Student: The target is a DUF2605 domain-containing protein: MNNSAFPDAEVLKNIFEPLLEDFEYWFGRSLVLLEEEELDFMTDIQKHDLITRVKDTLQAVQTVKMMYKLSGEQVGIEVQALMPWHNLMMECQSVGMRFRQSQAS

The starting design is an 85-residue minibinder: MEEFVKRLLEKLAELAESGEDDPDSFRWVWFLLTTAVLYLLEELKDDDDEEVPPEALRRFRRVIKNIDSYEDIIDAVKEILEELQ

Computed backbone of the complex, before any changes:
Amino acid sequence: MNNSAFPDAEVLKNIFEPLLEDFEYWFGRSLVLLEEEELDFMTDIQKHDLITRVKDTLQAVQTVKMMYKLSGEQVGIEVQALMPWHNLMMECQSVGMRFRQSQAS
Amino acid sequence: MEEFVKRLLEKLAELAESGEDDPDSFRWVWFLLTTAVLYLLEELKDDDDEEVPPEALRRFRRVIKNIDSYEDIIDAVKEILEELQ
Repeated sequence: MNNSAFPDAEVLKNIFEPLLEDFEYWFGRSLVLLEEEELDFMTDIQKHDLITRVKDTLQAVQTVKMMYKLSGEQVGIEVQALMPWHNLMMECQSVGMRFRQSQAS
Repeated sequence: MEEFVKRLLEKLAELAESGEDDPDSFRWVWFLLTTAVLYLLEELKDDDDEEVPPEALRRFRRVIKNIDSYEDIIDAVKEILEELQ
């Protein structure tokens, strides 16, 4: 069988690594917003649920980053695993937009 | 997967057309483009060796490498969507 069981190193370094950094950055900013600002358009239950999901997902992102670095940049993940991360990020982006609109008045 | 990428690219084009000149707005649109490219590259991988065909890698890397503006992103989206036809 082949010796390249992991994703192409150039893809990982040029695309996947920056993508992980961006997920971490945007989820981190989302948590700050969710935990530190008053979001009068969300119930406490909605806010708690979103915070929990973001914290869990951020931990998963950070775990993948760590595995990537520890493996000598040889670890990849299934793209299917990124879809839930992306969908959550779009949800957080929507909350951020509503918050900014509420501040513009 | 292909339908998800098309929706992502359409959203990306909308954001780029109305894009604001602040660094975070551009970083967000760049993030969406890199996500779309990653999804496409994954679809091209052979399950046995998990390698992307070299010419596809060069093509998409070239598209991403030349992006310095929202107009470059719009052009990249058009190129990628044409390839998905």

Where do they meet?

Tutor: Mostly along the binder's second helix. Its Trp28, Phe31, Leu38 and Tyr39 cover a largely hydrophobic target surface including Ile15, Leu19, Trp26, Met83 and Met89. Binder Asp24 and Arg27 form salt bridges with target Arg29 and Asp22, respectively. All structures and binding outcomes here are computed, not measured.

Student: Does the R27H, E42P variant bind more tightly than the start?

Tutor: No, it is predicted to bind less tightly, with no reliable placement. Histidine may fail to replace binder Arg27's salt bridge to target Asp22, while proline could distort the helix where Glu42 meets target Val79. The start remains the working design.

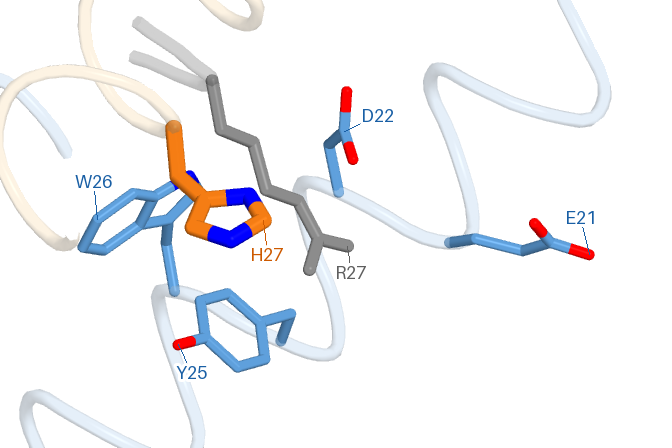
R27H, with the old side chain gray, the new one orange, and target Glu21, Asp22, Tyr25 and Trp26 blue. These views use one predicted model apiece and draw its polar contacts as dashes; the description keeps to bonds found in a majority of the models.

Student: Suppose I'm considering ordering F31Y with T35I. Does it bind better or worse?

Tutor: Better; predicted binding improves. Binder Tyr31 keeps most of phenylalanine's packing and adds a hydrogen bond to target His86. Ile35 rests against target Leu19 and His86, which threonine only grazes. Either substitution could be responsible, and both enter the working design.

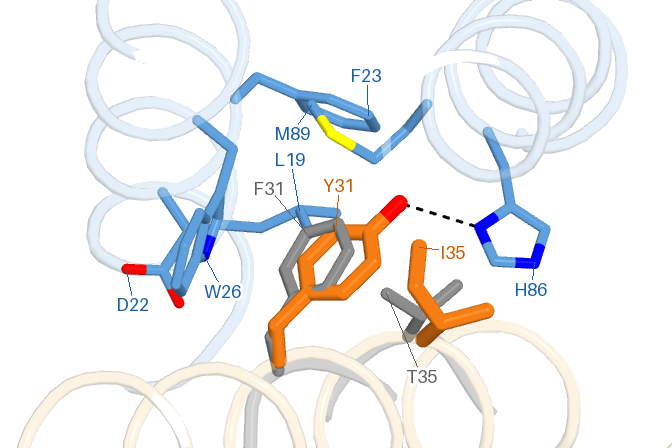
F31Y and T35I among target Leu19, Phe23, His86 and Met89.

Student: Do W28F and Y39F strengthen or weaken the complex?

Tutor: Neither, in the prediction. The smaller binder Phe28 loses target Met90 but keeps Trp26, Met89 and Gln93, while binder Phe39 adds target Leu82. Other aromatic rings seem tolerable here, but the working design stays unchanged.

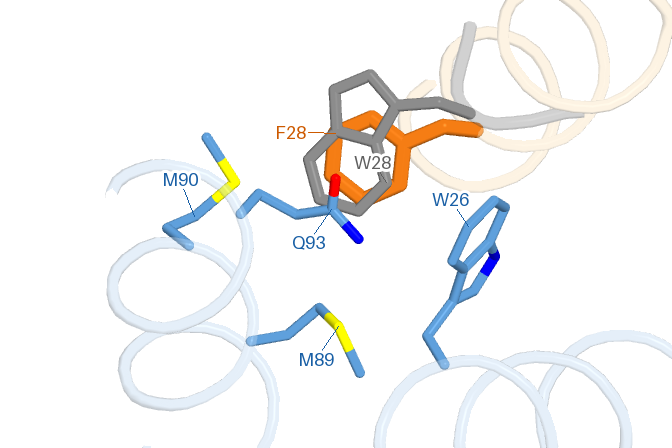
W28F beside target Trp26, Met89, Met90 and Gln93.

Student: Do V37Q and D47F leave affinity intact?

Tutor: No, predicted affinity drops sharply, and no dependable complex emerges. Binder Val37 touches target Ile15, which may suit polar glutamine poorly. Binder Asp47 lies in a loop without steady target contact, though its substitution could also matter.

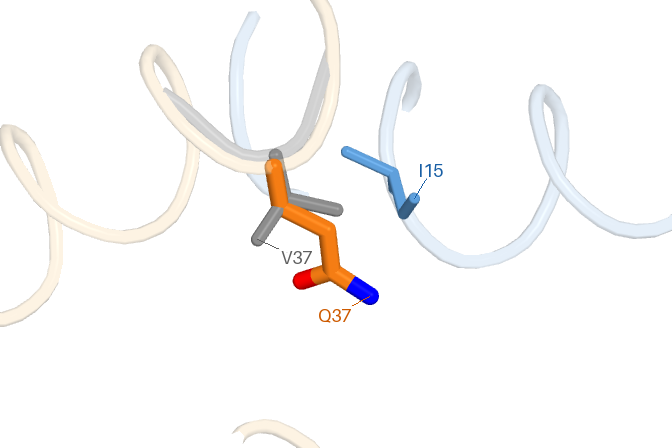
V37Q beside target Ile15.

Student: Does the I35H, V37F variant bind more tightly?

Tutor: No, far less tightly by prediction, and its position is uncertain. Binder Ile35 lies against target Leu19 and His86, and binder Val37 against target Ile15. More polar histidine or bulkier phenylalanine may disrupt that fit.

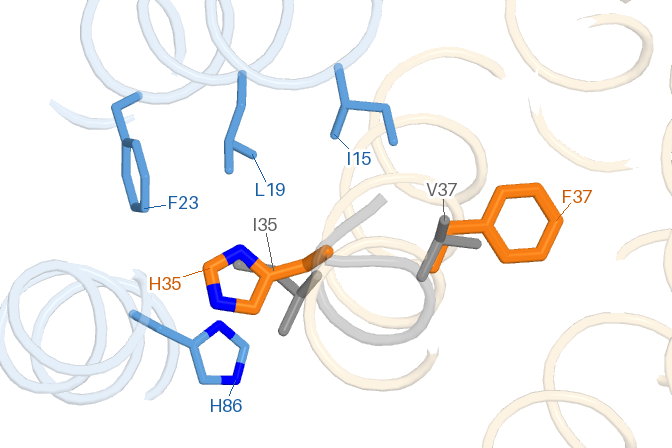
I35H and V37F with target Ile15, Leu19, Phe23 and His86.

Student: Would E20G with L38E be a better or worse binder to order?

Tutor: Much worse, according to the model, which cannot place it confidently. Binder Leu38 contacts target Ile15 and Val79, where burying a charge would probably be costly. Binder Glu20 has no steady target partner, but glycine might loosen its loop.

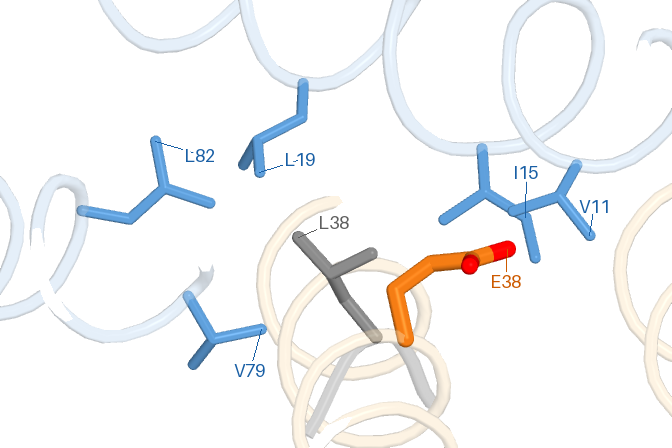
L38E, overlaid on the earlier pose, near target Ile15, Leu19 and Val79.

Student: Do T34N and E50D strengthen or weaken the complex?

Tutor: Neither; predicted binding is about the same, so they are not kept. Binder Asn34 holds target Leu19 but loses Ile15, while binder Leu38 gains contact with that same leucine. Loop position 50 has no steady target contact either way.

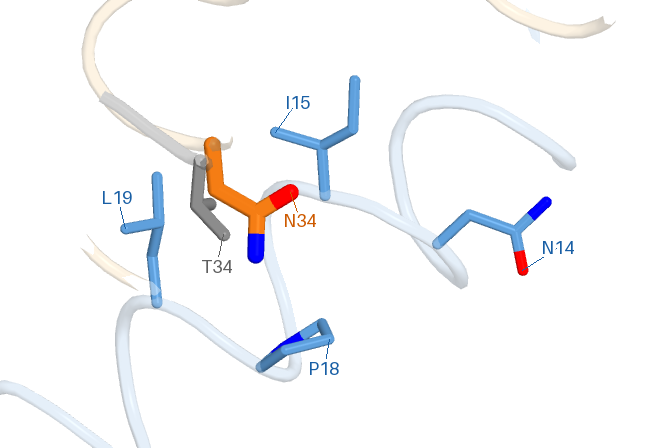
T34N with target Asn14, Ile15, Pro18 and Leu19.

Student: Is affinity intact after D49E and E50I?

Tutor: No, computed affinity drops. Neither binder loop position engages the target steadily, before or after. Binder Arg61 loses its salt bridge to target Glu10, but the contacts offer no direct explanation.

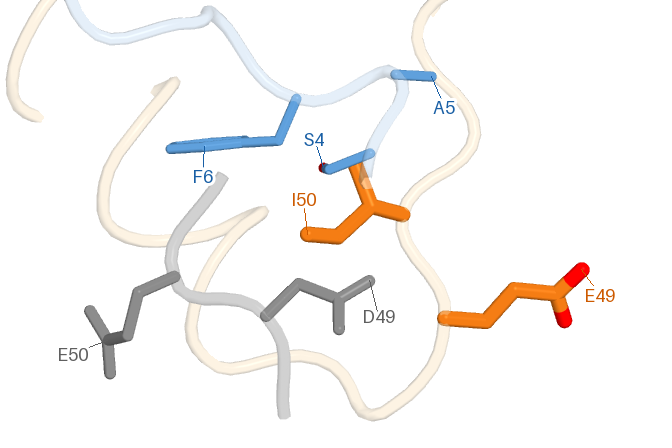
D49E and E50I near target Ser4, Ala5 and Phe6, with the old binder overlaid on the new pose.

Student: Do F4Y and D24Y make binding tighter?

Tutor: No, it is predicted to be far weaker, with no trustworthy arrangement. Binder Asp24 pairs with target Arg29 and hydrogen-bonds to target Tyr25, and tyrosine removes its charge. Adding a hydroxyl to binder Phe4, against target Met83, might also hurt.

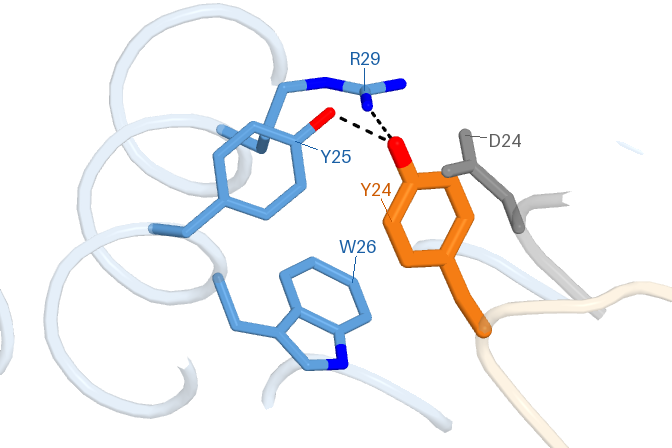
D24Y beside target Tyr25, Trp26 and Arg29.

Student: If I order T34V with E51Q, should I expect better or worse binding?

Tutor: Worse; expected binding drops. Binder Val34 loses target Ile15, but so does asparagine without a penalty, so that is an unconvincing cause. Binder Tyr31 also loses contact with target Asp22, which might contribute. Position 51 has no steady target contact in either form.

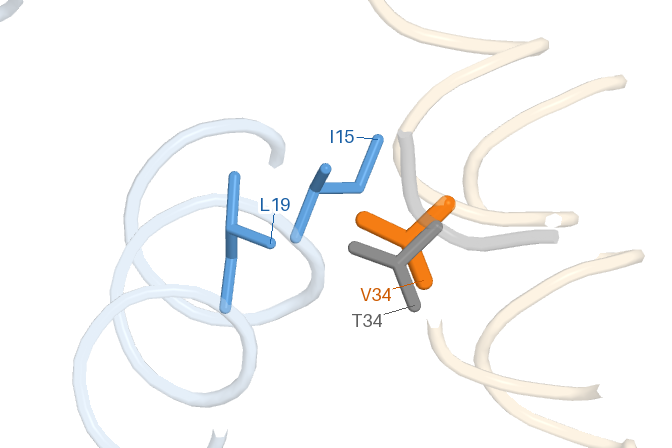
T34V beside target Ile15 and Leu19.

Student: Do T34R and L57K strengthen or weaken the complex?

Tutor: They strengthen it in the prediction, and both join the working design. Binder Arg34 keeps target Ile15 and Leu19, reaches Pro18 and hydrogen-bonds to the backbone of Asn14. Its long stem and polar tip plausibly suit this mixed surface. Binder Lys57 gives up leucine's contacts with target Asp8 and Val11. Nearby, binder Lys65 gains a salt bridge to target Asp8 as Arg61 loses its own, so credit for this step is hard to assign.

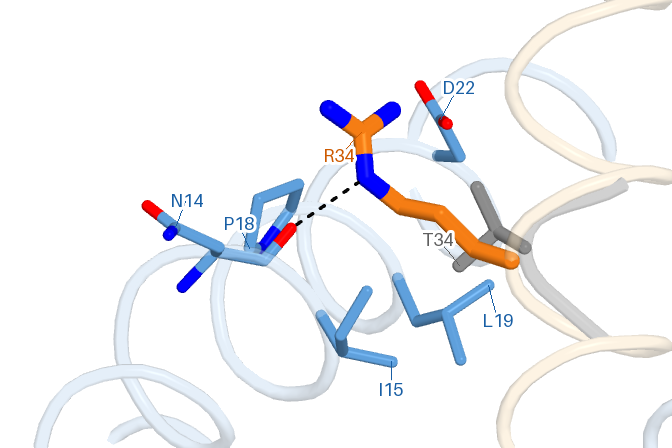
T34R with target Asn14, Ile15, Pro18, Leu19 and Asp22.

Student: Do R27Y and R34W preserve affinity?

Tutor: No, modelled affinity falls steeply, leaving the pose unresolved. Aromatic rings cannot reproduce binder Arg27's salt bridge to target Asp22, and may not match Arg34's reach to the backbone of target Asn14.

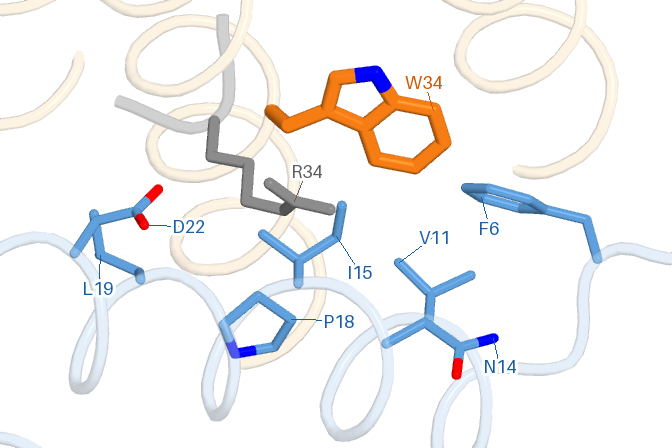
R34W near target Asn14, Ile15, Pro18 and Leu19.

Student: Does the R61I, K65R variant bind more tightly than the working design?

Tutor: Yes, tighter binding is predicted, and both substitutions are kept. Binder Arg61 has no steady partner by this step, whereas Ile61 nestles against target Glu10, Val11, Asn14 and Ile15, plausibly covering nonpolar surface. Binder Arg65 touches target Asn14 without lysine's bridge to Asp8. Meanwhile, binder Arg34 trades its backbone hydrogen bond for a salt bridge to target Asp22.

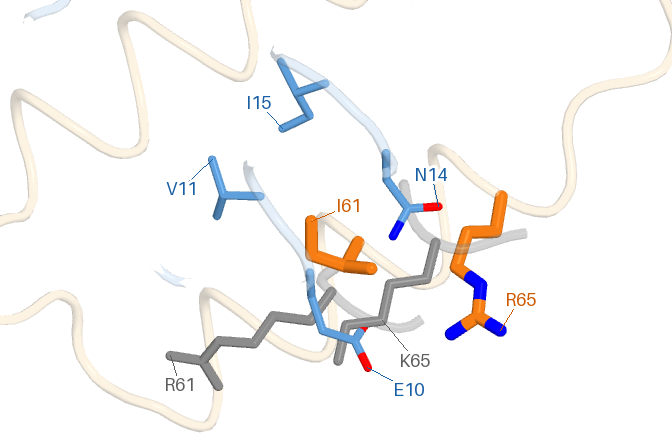
R61I and K65R near target Glu10, Val11, Asn14 and Ile15, with the old binder overlaid on the new pose.

Student: I'm weighing an order for Y31V with I61M. Better or worse?

Tutor: Far worse in the prediction, with no convincing pose. Valine probably cannot fill binder Tyr31's space among target Leu19, Phe23 and Met89, and lacks the hydroxyl that bonds to His86. Methionine may also disturb binder Ile61's packing.

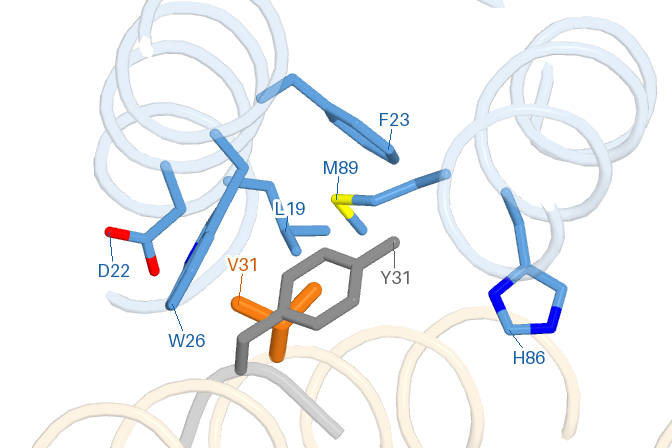
Y31V among target Leu19, Phe23, His86 and Met89.

Student: Does Y31V with I61K instead strengthen or weaken the complex?

Tutor: It greatly weakens the predicted complex, again leaving placement uncertain. Losing the binder's Tyr31 ring is the shared suspect, but both steps also remove Ile61, so neither isolates it.

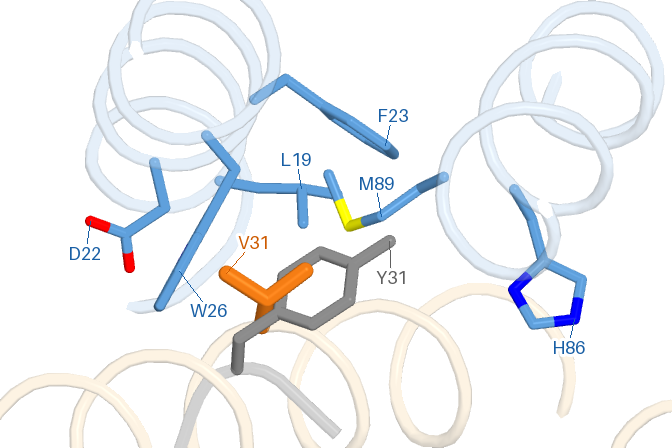
Y31V with target Leu19, Asp22, Trp26 and His86.

Student: Do L9R and R65K leave affinity intact?

Tutor: No, predicted affinity drops. Binder Lys65 gains a salt bridge to target Glu10, but binder Arg34 swaps its bridge to target Asp22 for the earlier backbone bond, perhaps a poor trade. Binder position 9 makes no steady target contact, though arginine there could unsettle the fold.

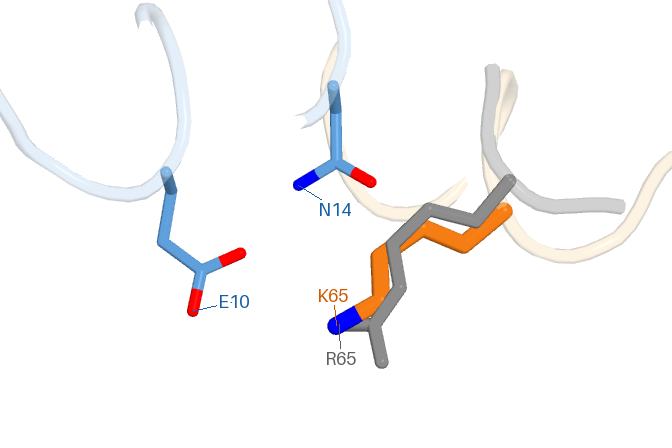
R65K beside target Glu10 and Asn14.

Student: Does the R27F, E42I variant hold the target more tightly?

Tutor: No, much less tightly, the model suggests, and it finds no secure pose. Phenylalanine removes the binder's Arg27 charge beside target Asp22, a recurring suspect. Replacing binder Glu42, against target Val79, may contribute too.

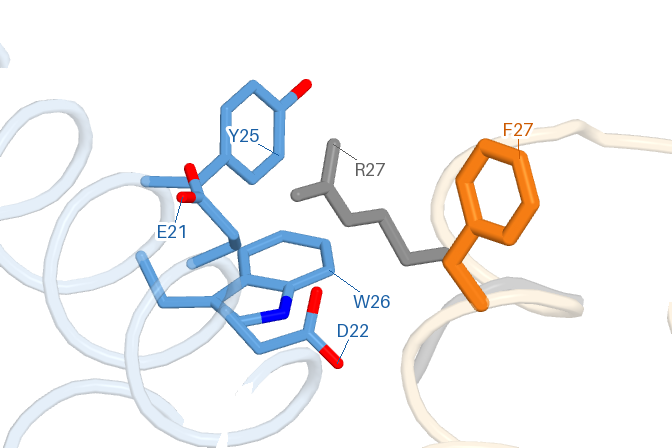
R27F, overlaid on the earlier pose, near target Asp22, Tyr25 and Trp26.

Student: Would an order of E42D with P53Y give better or worse binding?

Tutor: Better; predicted binding improves, and both are kept. Binder Asp42 retains target Val79 and adds Phe6. Unlike proline, binder Tyr53 engages the target's loop, packing against Phe6 and hydrogen-bonding to Asp8. Binder Lys57 also gains a salt bridge to target Glu10. Together, these contacts plausibly extend the interface.

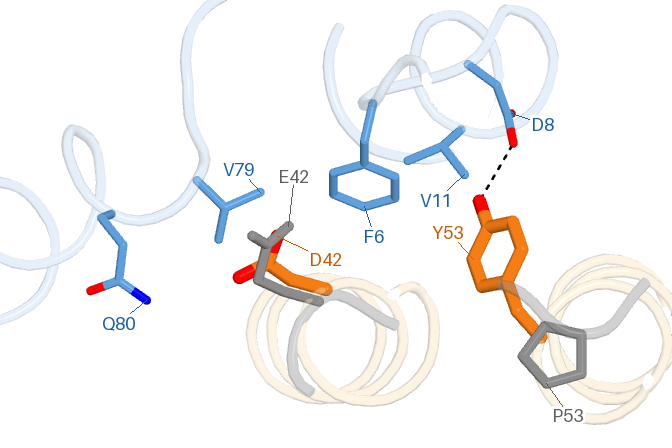
E42D and P53Y with target Phe6, Asp8, Val11 and Val79.

Student: Which design is best overall?

Tutor: This one, carrying F31Y, T34R, T35I, E42D, P53Y, L57K, R61I and K65R. It is predicted to bind far better than the start, with a confidently modelled interface: MEEFVKRLLEKLAELAESGEDDPDSFRWVWYLLRIAVLYLLDELKDDDDEEVYPEAKRRFIRVIRNIDSYEDIIDAVKEILEELQ

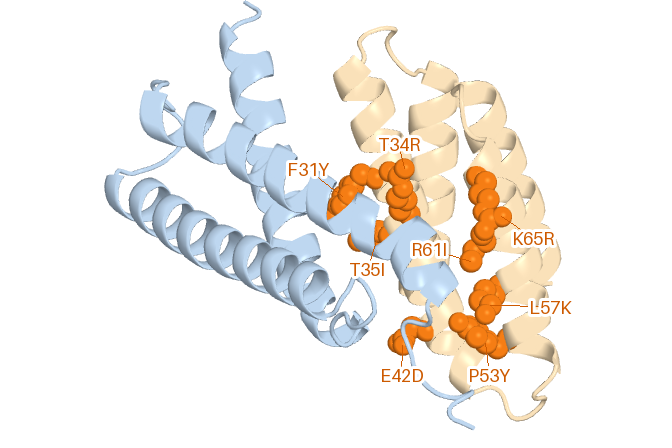
The final complex, with the target pale blue, the binder pale orange and side chains that differ from the start as orange spheres.

Student: So what does this target want from a binder?

Tutor: The predictions favor a hydrophobic center on the binder's second helix: aromatic rings at 28 and 39, aliphatic Ile35 and Leu38, and Tyr31 hydrogen-bonding to target His86. Beside it, they favor complementary charges, with binder Asp24 facing target Arg29, and binder Arg27 and Arg34 facing target Asp22.

Toward the target's N-terminus, they favor binder Asp42 and Tyr53 against target Phe6, binder Lys57 pairing with target Asp8 and Glu10, and binder Ile61 and Arg65 beside target Asn14.

They disfavor variants that remove the charges at binder 24 or 27, shrink 31, or put polar side chains at 35, 37 or 38. Since the substitutions come in pairs, each single-position preference remains an inference.